# Designing a minibinder for a lipoyl-binding domain-containing protein

The target is a lipoyl-binding domain-containing protein from unclassified Ignavibacteriota.

Target sequence: MGNRSNKMKLKRNNEIIEVDAKQMNGNLIGRVNDDELKVTILSSEENIVKLLYNNEIKEAVYIEDRDKYYVQIDGKQYIFGKVEDEEDVIAGVGESEDIENIVPPMPGTIIKVNVAVGDKVNEGDAVIVVEAMKMETNLYTRITGKVTKVNAKEGDRVDSDTVLVVIEKEEVENKE

Starting binder sequence: MRRFNFLYTIFLGLLDYDPDDDSINFFFQFVQIFIRKYNLTKKEHDEKLRKIAKKFKISEKDIDEILEKVLDDFFN

Modelled complex:
């Protein structure tokens, strides 16, 4: 397992900005055009992250919705749009056409777990029910495959970065 | 890993890419998103948002006005 290197596209004033990032010896190295930064995450709590940059401790406040990222650093505010790119759906390291990680779209509480390790699921099956904003929401699989990991139980409080179920695609799957 | 997506925006912020000068409107938008995103009581929202608000360069009067307006509208 070498360094992970990912690119992300963000929108600013109808222009697209590409940000490269990789993890290196416990640090994050970012590159935007000709600018390179080295950042160490010191702590993260709720919507505040403490980080080390240029030998200075900085606190960033952040939140995101469906369309945008909101960031405040050193008394200045930044808003960047998310870029929808249908071709990038497959490109994530640790996720592929053959592997799906089920995550909640927002923080919530697990109401029901419909699957166990070893279960076969079909595209469109509901695997988890989560409550958020007083609404029950089904989380569906987008692939047909076998459940290889379940990291969820009823009553668990989860956030949007918690992998609840891992599904791996089986070869030679027929849909009727 | 998707849990680090916010770091990409922090990189742009550290490079000072196109800062937004309207701190009051930014905080107002932040509060509206926060309330919809987290399932908390009105009191819990108020407490957490006031702690976060201390990181913003806006007056206590503006913080009070924004929080009272948005929380009252959402919970009433």
């Amino acid at each position: 397992m070498g360094n992970r290197s990912n690119k992300m596209k963000l929108k600013r004033n109808n222009e697209i900005i590409e940000v490269d990032a990789k993890q290196m010896n416990g640090n994050l190295i970012g590159r935007v055009n000709d600018d390179e930064l080295k950042v160490t995450i010191l702590s993260s709590e709720e919507n505040i992250v403490k980080l080390l940059y240029n030998n200075e401790i900085k606190e960033a406040v952040y939140i995101e919705d469906r369309d945008k990222y909101y960031v405040q650093i050193d008394g200045k505010q930044y808003i960047f749009g998310k870029v929808e790119d249908e071709e990038d759906v497959i490109a994530g390291v640790g996720e592929s056409e053959d592997i799906e990680n089920i995550v909640p779209p927002m923080p919530g509480t697990i109401i029901k777990v419909n699957v166990a390790v070893g279960d076969k699921v079909n595209e469109g099956d509901a695997v988890i029910v989560v409550e958020a904003m007083k609404m029950e929401t089904n989380l569906y699989t987008r692939i047909t495959g076998k459940v290889t990991k379940v990291n969820a139980k009823e009553g668990d409080r989860v956030d949007s970065d918690t992998v609840l179920v891992v599904i791996e695609k089986e070869e030679v799957e027929n849909k009727e | 890993m998707r849990r680090f997506n916010f770091l990409y925006t922090i990189f742009l912020g550290l490079l000072d890419y196109d800062p937004d000068d309207d701190s009051i409107n930014f905080f107002f938008q932040f509060v509206q998103i926060f309330i919809r995103k987290y399932n908390l009581t009105k009191k819990e929202h108020d407490e957490k948002l006031r702690k976060i608000a201390k990181k913003f360069k806006i007056s206590e009067k503006d913080i009070d006005e924004i929080l009272e307006k948005v929380l009252d509208d959402f919970f009433n």

All structures and outcomes here are computed predictions, and none has been measured in the laboratory.

## Round 1

What does arginine in place of the binder's Lys37 do?

Prediction: Binding is expected to stay about the same. In helix 2, lysine rests against target Ile63 and hydrogen-bonds to the backbone of Glu64. Arginine keeps the charge and the hydrogen bond but gives up Ile63. The starting design remains the current lead.

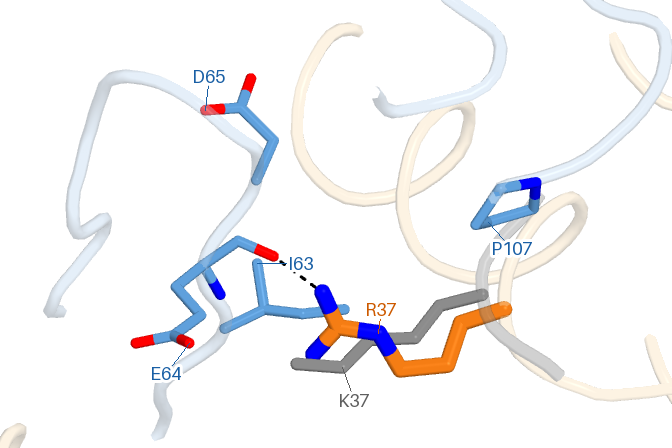
Arginine (orange) in place of Lys37 (gray), with target Ile63, Glu64 and Asp65 in blue. Dashes in these pictures mark polar contacts in a single prediction; the text follows the consensus of the predictions, so the two can differ.

## Round 2

How does the binder fare with lysine in place of Arg3 and aspartate in place of Lys37?

Prediction: The calculation shows no real preference, so neither swap is kept. Loop position 3 has no stable target partner either way. Aspartate, shorter and oppositely charged, only grazes target Glu64, suggesting that the contacts of Lys37 are dispensable, although new ones elsewhere may compensate.

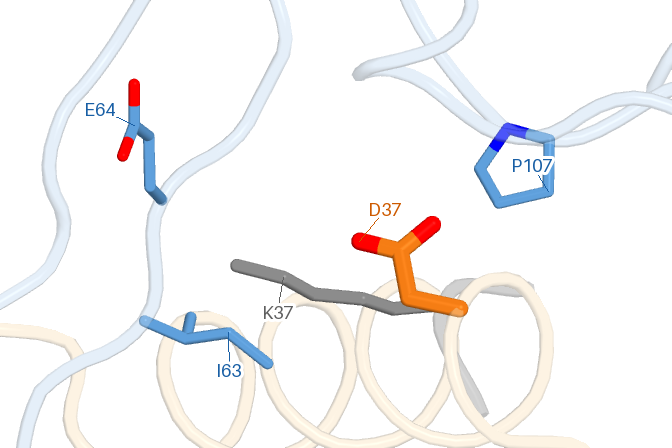
Aspartate in place of Lys37, near target Ile63, Glu64 and Pro107.

## Round 3

What about tryptophan in place of Phe6 and isoleucine in place of Phe30?

Prediction: This pair is predicted to impair binding and is dropped. In helix 1, tryptophan meets target Val49 and Tyr62 as phenylalanine does. In helix 2, Phe30 lies against target Val61, Tyr62 and Ile63, a surface the smaller isoleucine scarcely reaches. That lost packing is the likelier cause, though the swaps are not tested separately.

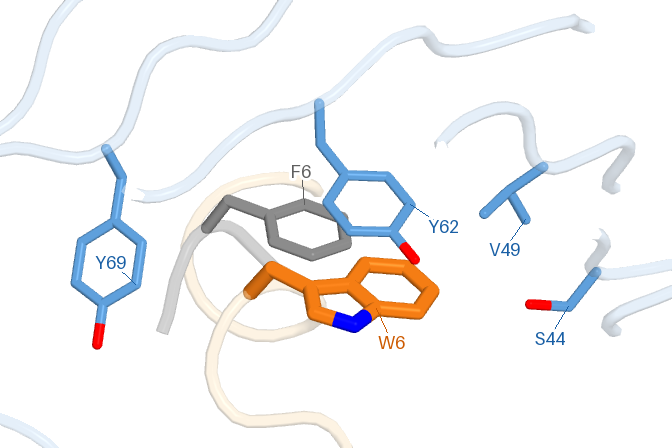
Tryptophan in place of Phe6, beside target Val49 and Tyr62.

## Round 4

What follows from isoleucine in place of Leu12 and serine in place of Gly13?

Prediction: Expected affinity hardly moves, and the current lead stands. Both swaps lie in helix 1. Isoleucine fills the same hydrophobic patch as leucine, formed by target Leu10, Ile17, Val19, Val32 and Phe80. Serine leans on target Tyr78 but loses glycine's backbone hydrogen bond to it.

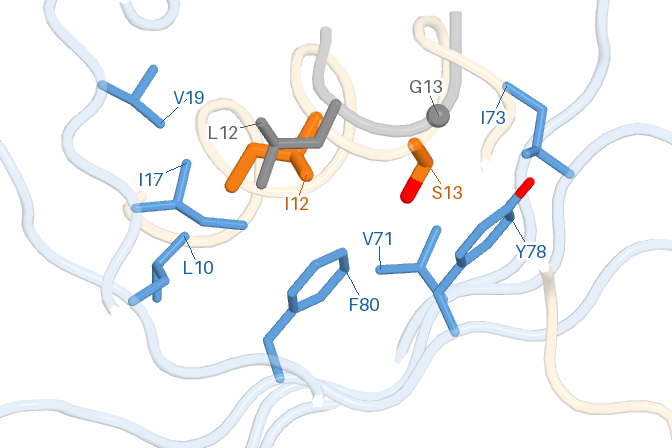
Isoleucine in place of Leu12 and serine in place of Gly13, with target Leu10, Ile17, Tyr78 and Phe80.

## Round 5

What happens with glutamine in place of Phe30 and asparagine in place of Arg36?

Prediction: The pair is strongly disfavored by the calculation and is discarded. In the current lead, Phe30 covers target Val61 through Ile63, while Arg36, also in helix 2, touches target Met133. The variant cannot be placed reliably, so its contacts are unknown. A polar amide is plausibly a poor substitute for a ring on that hydrophobic surface.

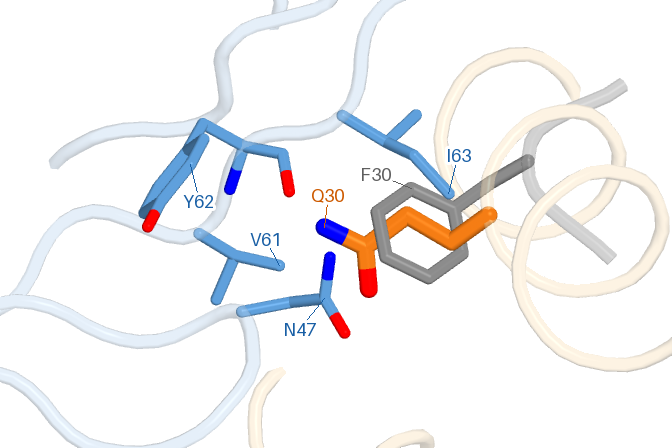
Glutamine in place of Phe30, overlaid on the current lead's pose near target Val61, Tyr62 and Ile63.

## Round 6

What is the effect of glutamate in place of Asp16 and valine in place of Ile33?

Prediction: Modelled binding is essentially unchanged, so the current lead stays. In the loop after helix 1, glutamate preserves the salt bridge to target Lys76 but not the hydrogen bond to Tyr78. In helix 2, valine is a carbon smaller than isoleucine yet still reaches target Ile63, Asp65 and Tyr70.

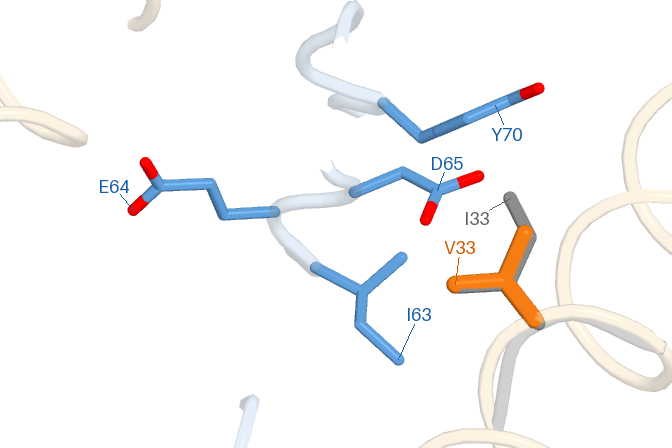
Valine in place of Ile33, with target Ile63, Asp65 and Tyr70.

## Round 7

How do glutamate in place of Leu12 and proline in place of Asp16 fare?

Prediction: They are expected to reduce affinity and are not retained. The binder shifts, and Glu12 leaves leucine's hydrophobic patch to pair with target Lys76. Proline loses aspartate's links to target Lys76 and Tyr78. The cost of burying a charge may drive the shift, though a stiffer loop could contribute.

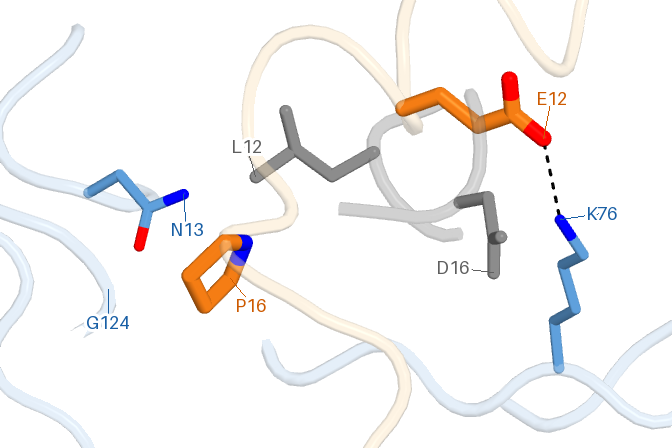
Glutamate in place of Leu12 and proline in place of Asp16, with target Asn13, Lys76 and Gly124.

## Round 8

What does tryptophan in place of Ile33 do?

Prediction: It is predicted to impair binding severely, and isoleucine stays. Ile33 sits against target Ile63, Asp65 and Tyr70, whereas the variant has no dependable bound arrangement. This swap alone is responsible, probably because its double ring is too bulky for the space.

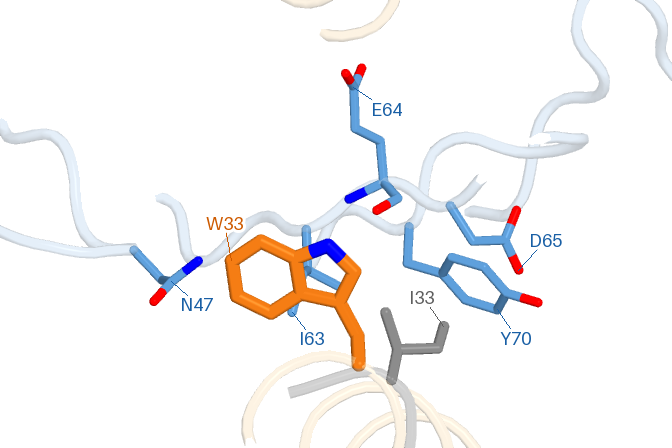
Tryptophan in place of Ile33, overlaid on the current lead's pose near target Ile63, Asp65 and Tyr70.

## Round 9

What comes of aspartate in place of Pro19?

Prediction: The calculation is indifferent, and the current lead is unchanged. This loop proline rests on target Tyr78. Aspartate also reaches target Lys76 and hydrogen-bonds to Gln77, but binder Gly13 and Asp16 lose their hydrogen bonds to Tyr78. The gains and losses may cancel.

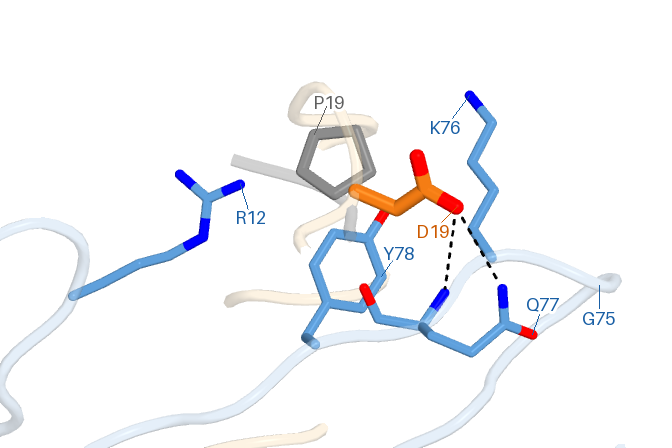
Aspartate in place of Pro19, beside target Lys76, Gln77 and Tyr78.

## Round 10

What about methionine in place of Ile33 and threonine in place of Lys55?

Prediction: Little change in affinity is expected, and neither is adopted. Flexible, nonpolar methionine keeps isoleucine's partners. In helix 3, threonine gives up lysine's salt bridge to target Glu59, still touches Glu59 and Val61, and adds a hydrogen bond to Gln72, perhaps an even trade.

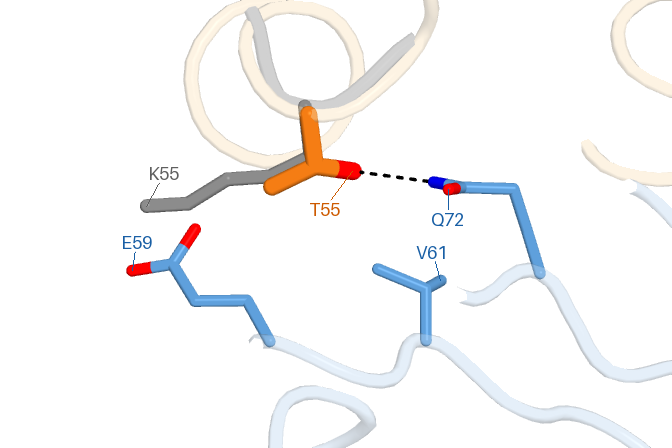
Threonine in place of Lys55, with target Glu59, Val61 and Gln72.

## Round 11

How does the binder respond to histidine in place of Tyr38 and glutamine in place of Lys55?

Prediction: Computed binding is level with the current lead, which stays. Histidine, in the loop after helix 2, loses tyrosine's hydrogen bond to target Asn47 and only brushes it. Glutamine replaces the salt bridge to target Glu59 with a hydrogen bond, again suggesting that position 55 needs no charge.

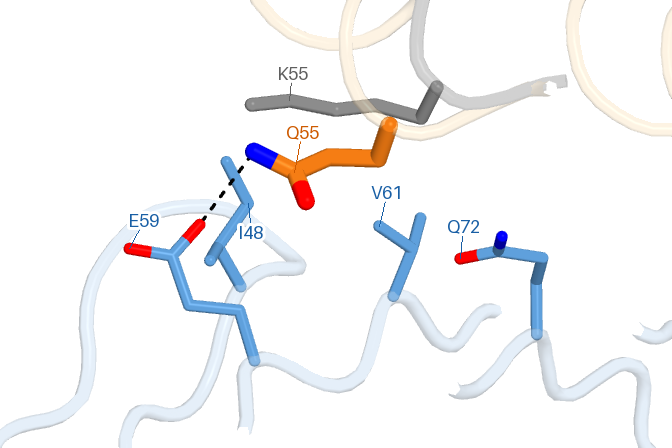
Glutamine in place of Lys55, near target Glu59, Val61 and Gln72.

## Round 12

What happens with tyrosine in place of Phe30 and alanine in place of Arg36?

Prediction: The pair is neither favored nor disfavored by the calculation and is left behind. Tyrosine keeps the ring against target Val61, Tyr62 and Ile63 and adds a hydrogen bond to the Tyr62 backbone. Alanine loses target Met133. This tolerance points toward the missing ring as the main problem in round 5.

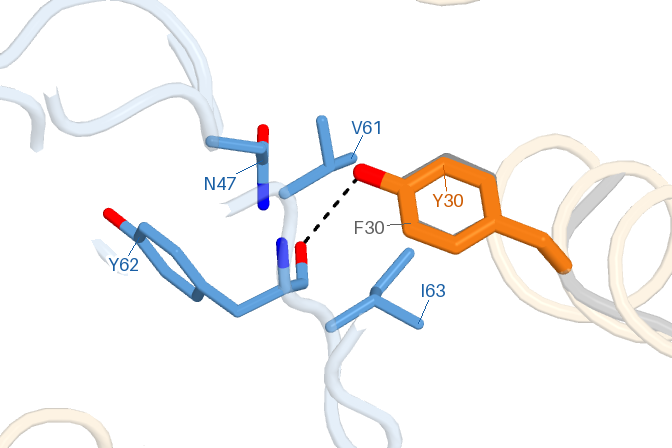
Tyrosine in place of Phe30, with target Val61, Tyr62 and Ile63.

## Round 13

What follows from serine in place of Met1 and tyrosine in place of Asp20?

Prediction: Together they are expected to enhance affinity, and both enter the current lead. Position 1 makes no lasting target contact before or after. In the loop, Tyr20 keeps aspartate's packing and backbone pairing with target Gln77 and extends to Ile79. Binder Gln29 also gains a hydrogen bond to target Tyr70. The new hydrophobic contact is a plausible cause, though neither swap is isolated.

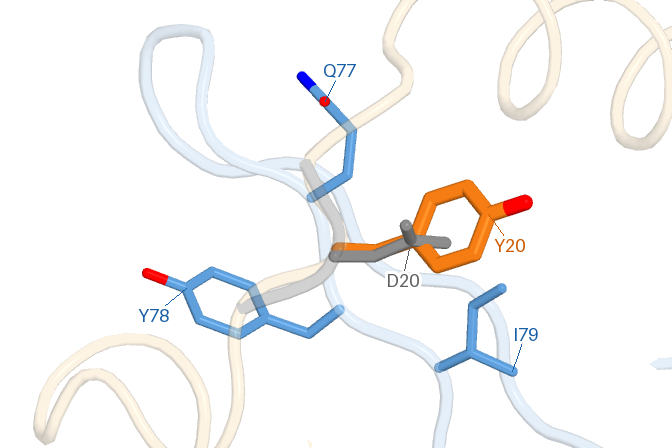
Tyrosine in place of Asp20, beside target Gln77, Tyr78 and Ile79.

## Round 14

What is the effect of alanine in place of Gly13?

Prediction: Alanine is predicted to improve binding and is carried forward. It retains the backbone hydrogen bond to target Tyr78 and adds packing against that residue, a combination serine lacks in round 4. Some contacts elsewhere fade, but the methyl group probably fills a small gap and may steady helix 1.

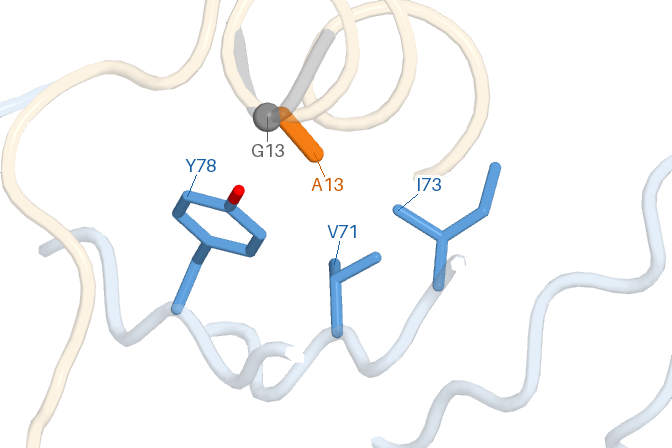
Alanine in place of Gly13, with target Val71, Ile73 and Tyr78.

## Round 15

How do glycine in place of Asp16 and histidine in place of Phe26 fare?

Prediction: They are expected to reduce affinity sharply, and both are rejected. Glycine forfeits the salt bridge to target Lys76 and the hydrogen bond to Tyr78. In helix 2, the smaller, more polar histidine holds target Tyr70 and Gln77 but loses phenylalanine's reach to Val71 and Ile79. Either loss, or both, could be responsible.

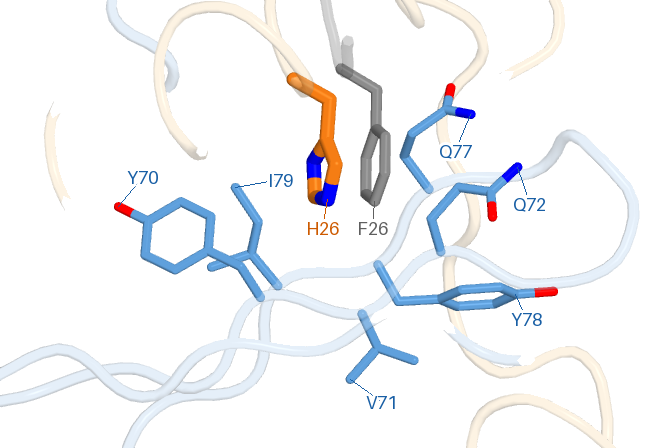
Histidine in place of Phe26, near target Tyr70, Val71, Gln77 and Ile79.

## Round 16

What about isoleucine in place of Leu7 and valine in place of Tyr20?

Prediction: The pair is favored by the calculation and joins the current lead. Ile7, in helix 1, meets target Leu28 just as leucine does. Val20 keeps the backbone pairing with target Gln77 and the packing on Gln77 and Ile79, so a ring seems unnecessary there. These unchanged contacts do not explain the gain.

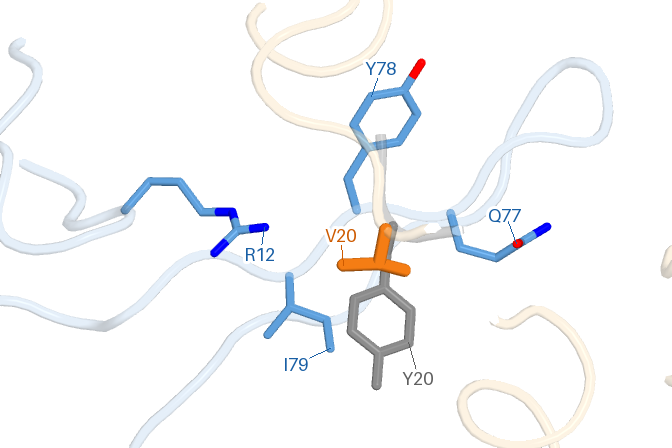
Valine in place of Tyr20, with target Gln77, Tyr78 and Ile79.

## Round 17

What comes of leucine in place of Ala13 and glutamate in place of Asp22?

Prediction: These swaps are predicted to impair binding greatly and are set aside. Position 13 leaves target Tyr78 for Val32, and the binder shifts, losing helix 1 contacts with target Met8, Val49 and Tyr69. Loop position 22 only skims the target in either form, so the likelier explanation is that leucine overfills alanine's niche.

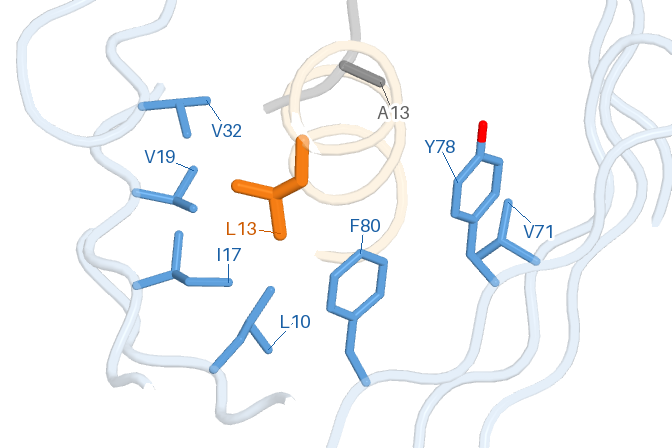
Leucine in place of Ala13, near target Val32, Tyr78 and Phe80.

## Round 18

What happens with glycine in place of Arg2 and histidine in place of Phe4?

Prediction: Affinity is expected to remain much the same, and neither is kept. Both positions precede helix 1 and form no stable target contact before or after, which probably explains their tolerance.

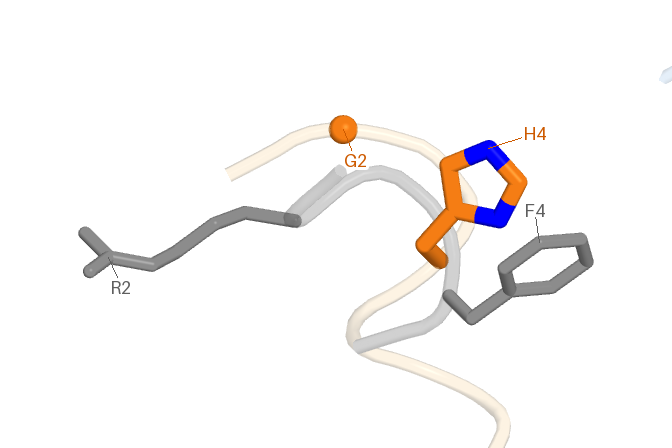
Glycine in place of Arg2 and histidine in place of Phe4, with no target residue near enough to draw.

## Which design comes out best?

The design from round 16 is strongly favored by the calculation over the start, and its interface is predicted with confidence. It carries serine in place of Met1, isoleucine in place of Leu7, alanine in place of Gly13 and valine in place of Asp20.

Final binder sequence: SRRFNFIYTIFLALLDYDPVDDSINFFFQFVQIFIRKYNLTKKEHDEKLRKIAKKFKISEKDIDEILEKVLDDFFN

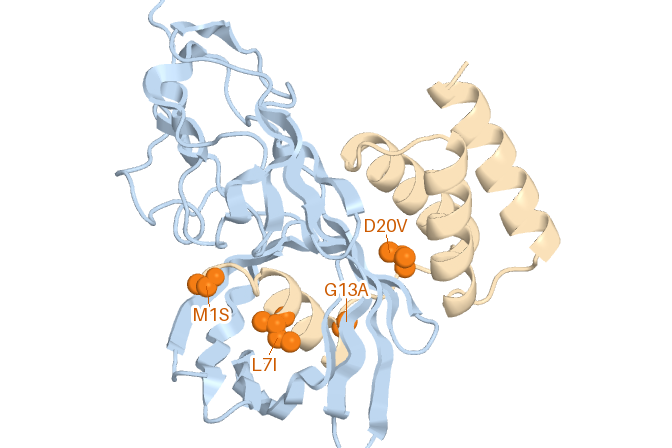
The final complex, with the target pale blue, the binder pale orange and side chains that differ from the start as orange spheres.

## What does this target want from a binder?

The predictions favor well-fitted hydrophobic side chains against the target's strands. In binder helix 1, Phe6, Tyr8, Ile10, Phe11, Leu12, Leu14 and Leu15 supply much of the modelled contact, though most are never varied. Position 12 suits leucine or isoleucine, and position 13 prefers alanine, the only favorable swap tested alone.

In the following loop, the favored designs have an acid at 16 facing target Lys76, and valine or tyrosine at 20, pairing with the backbone of target Gln77 and reaching Ile79. In helix 2, they have phenylalanine at 26, an aromatic ring at 30 and a moderately sized nonpolar residue at 33. Binder positions 2 to 4, 37 and 55 appear forgiving.

The predictions argue against tryptophan at 33. Less certainly, because the evidence comes from paired swaps, they also discourage a charge at 12, bulk at 13, losing the ring at 30, and stripping contacts from 16 and 26 together.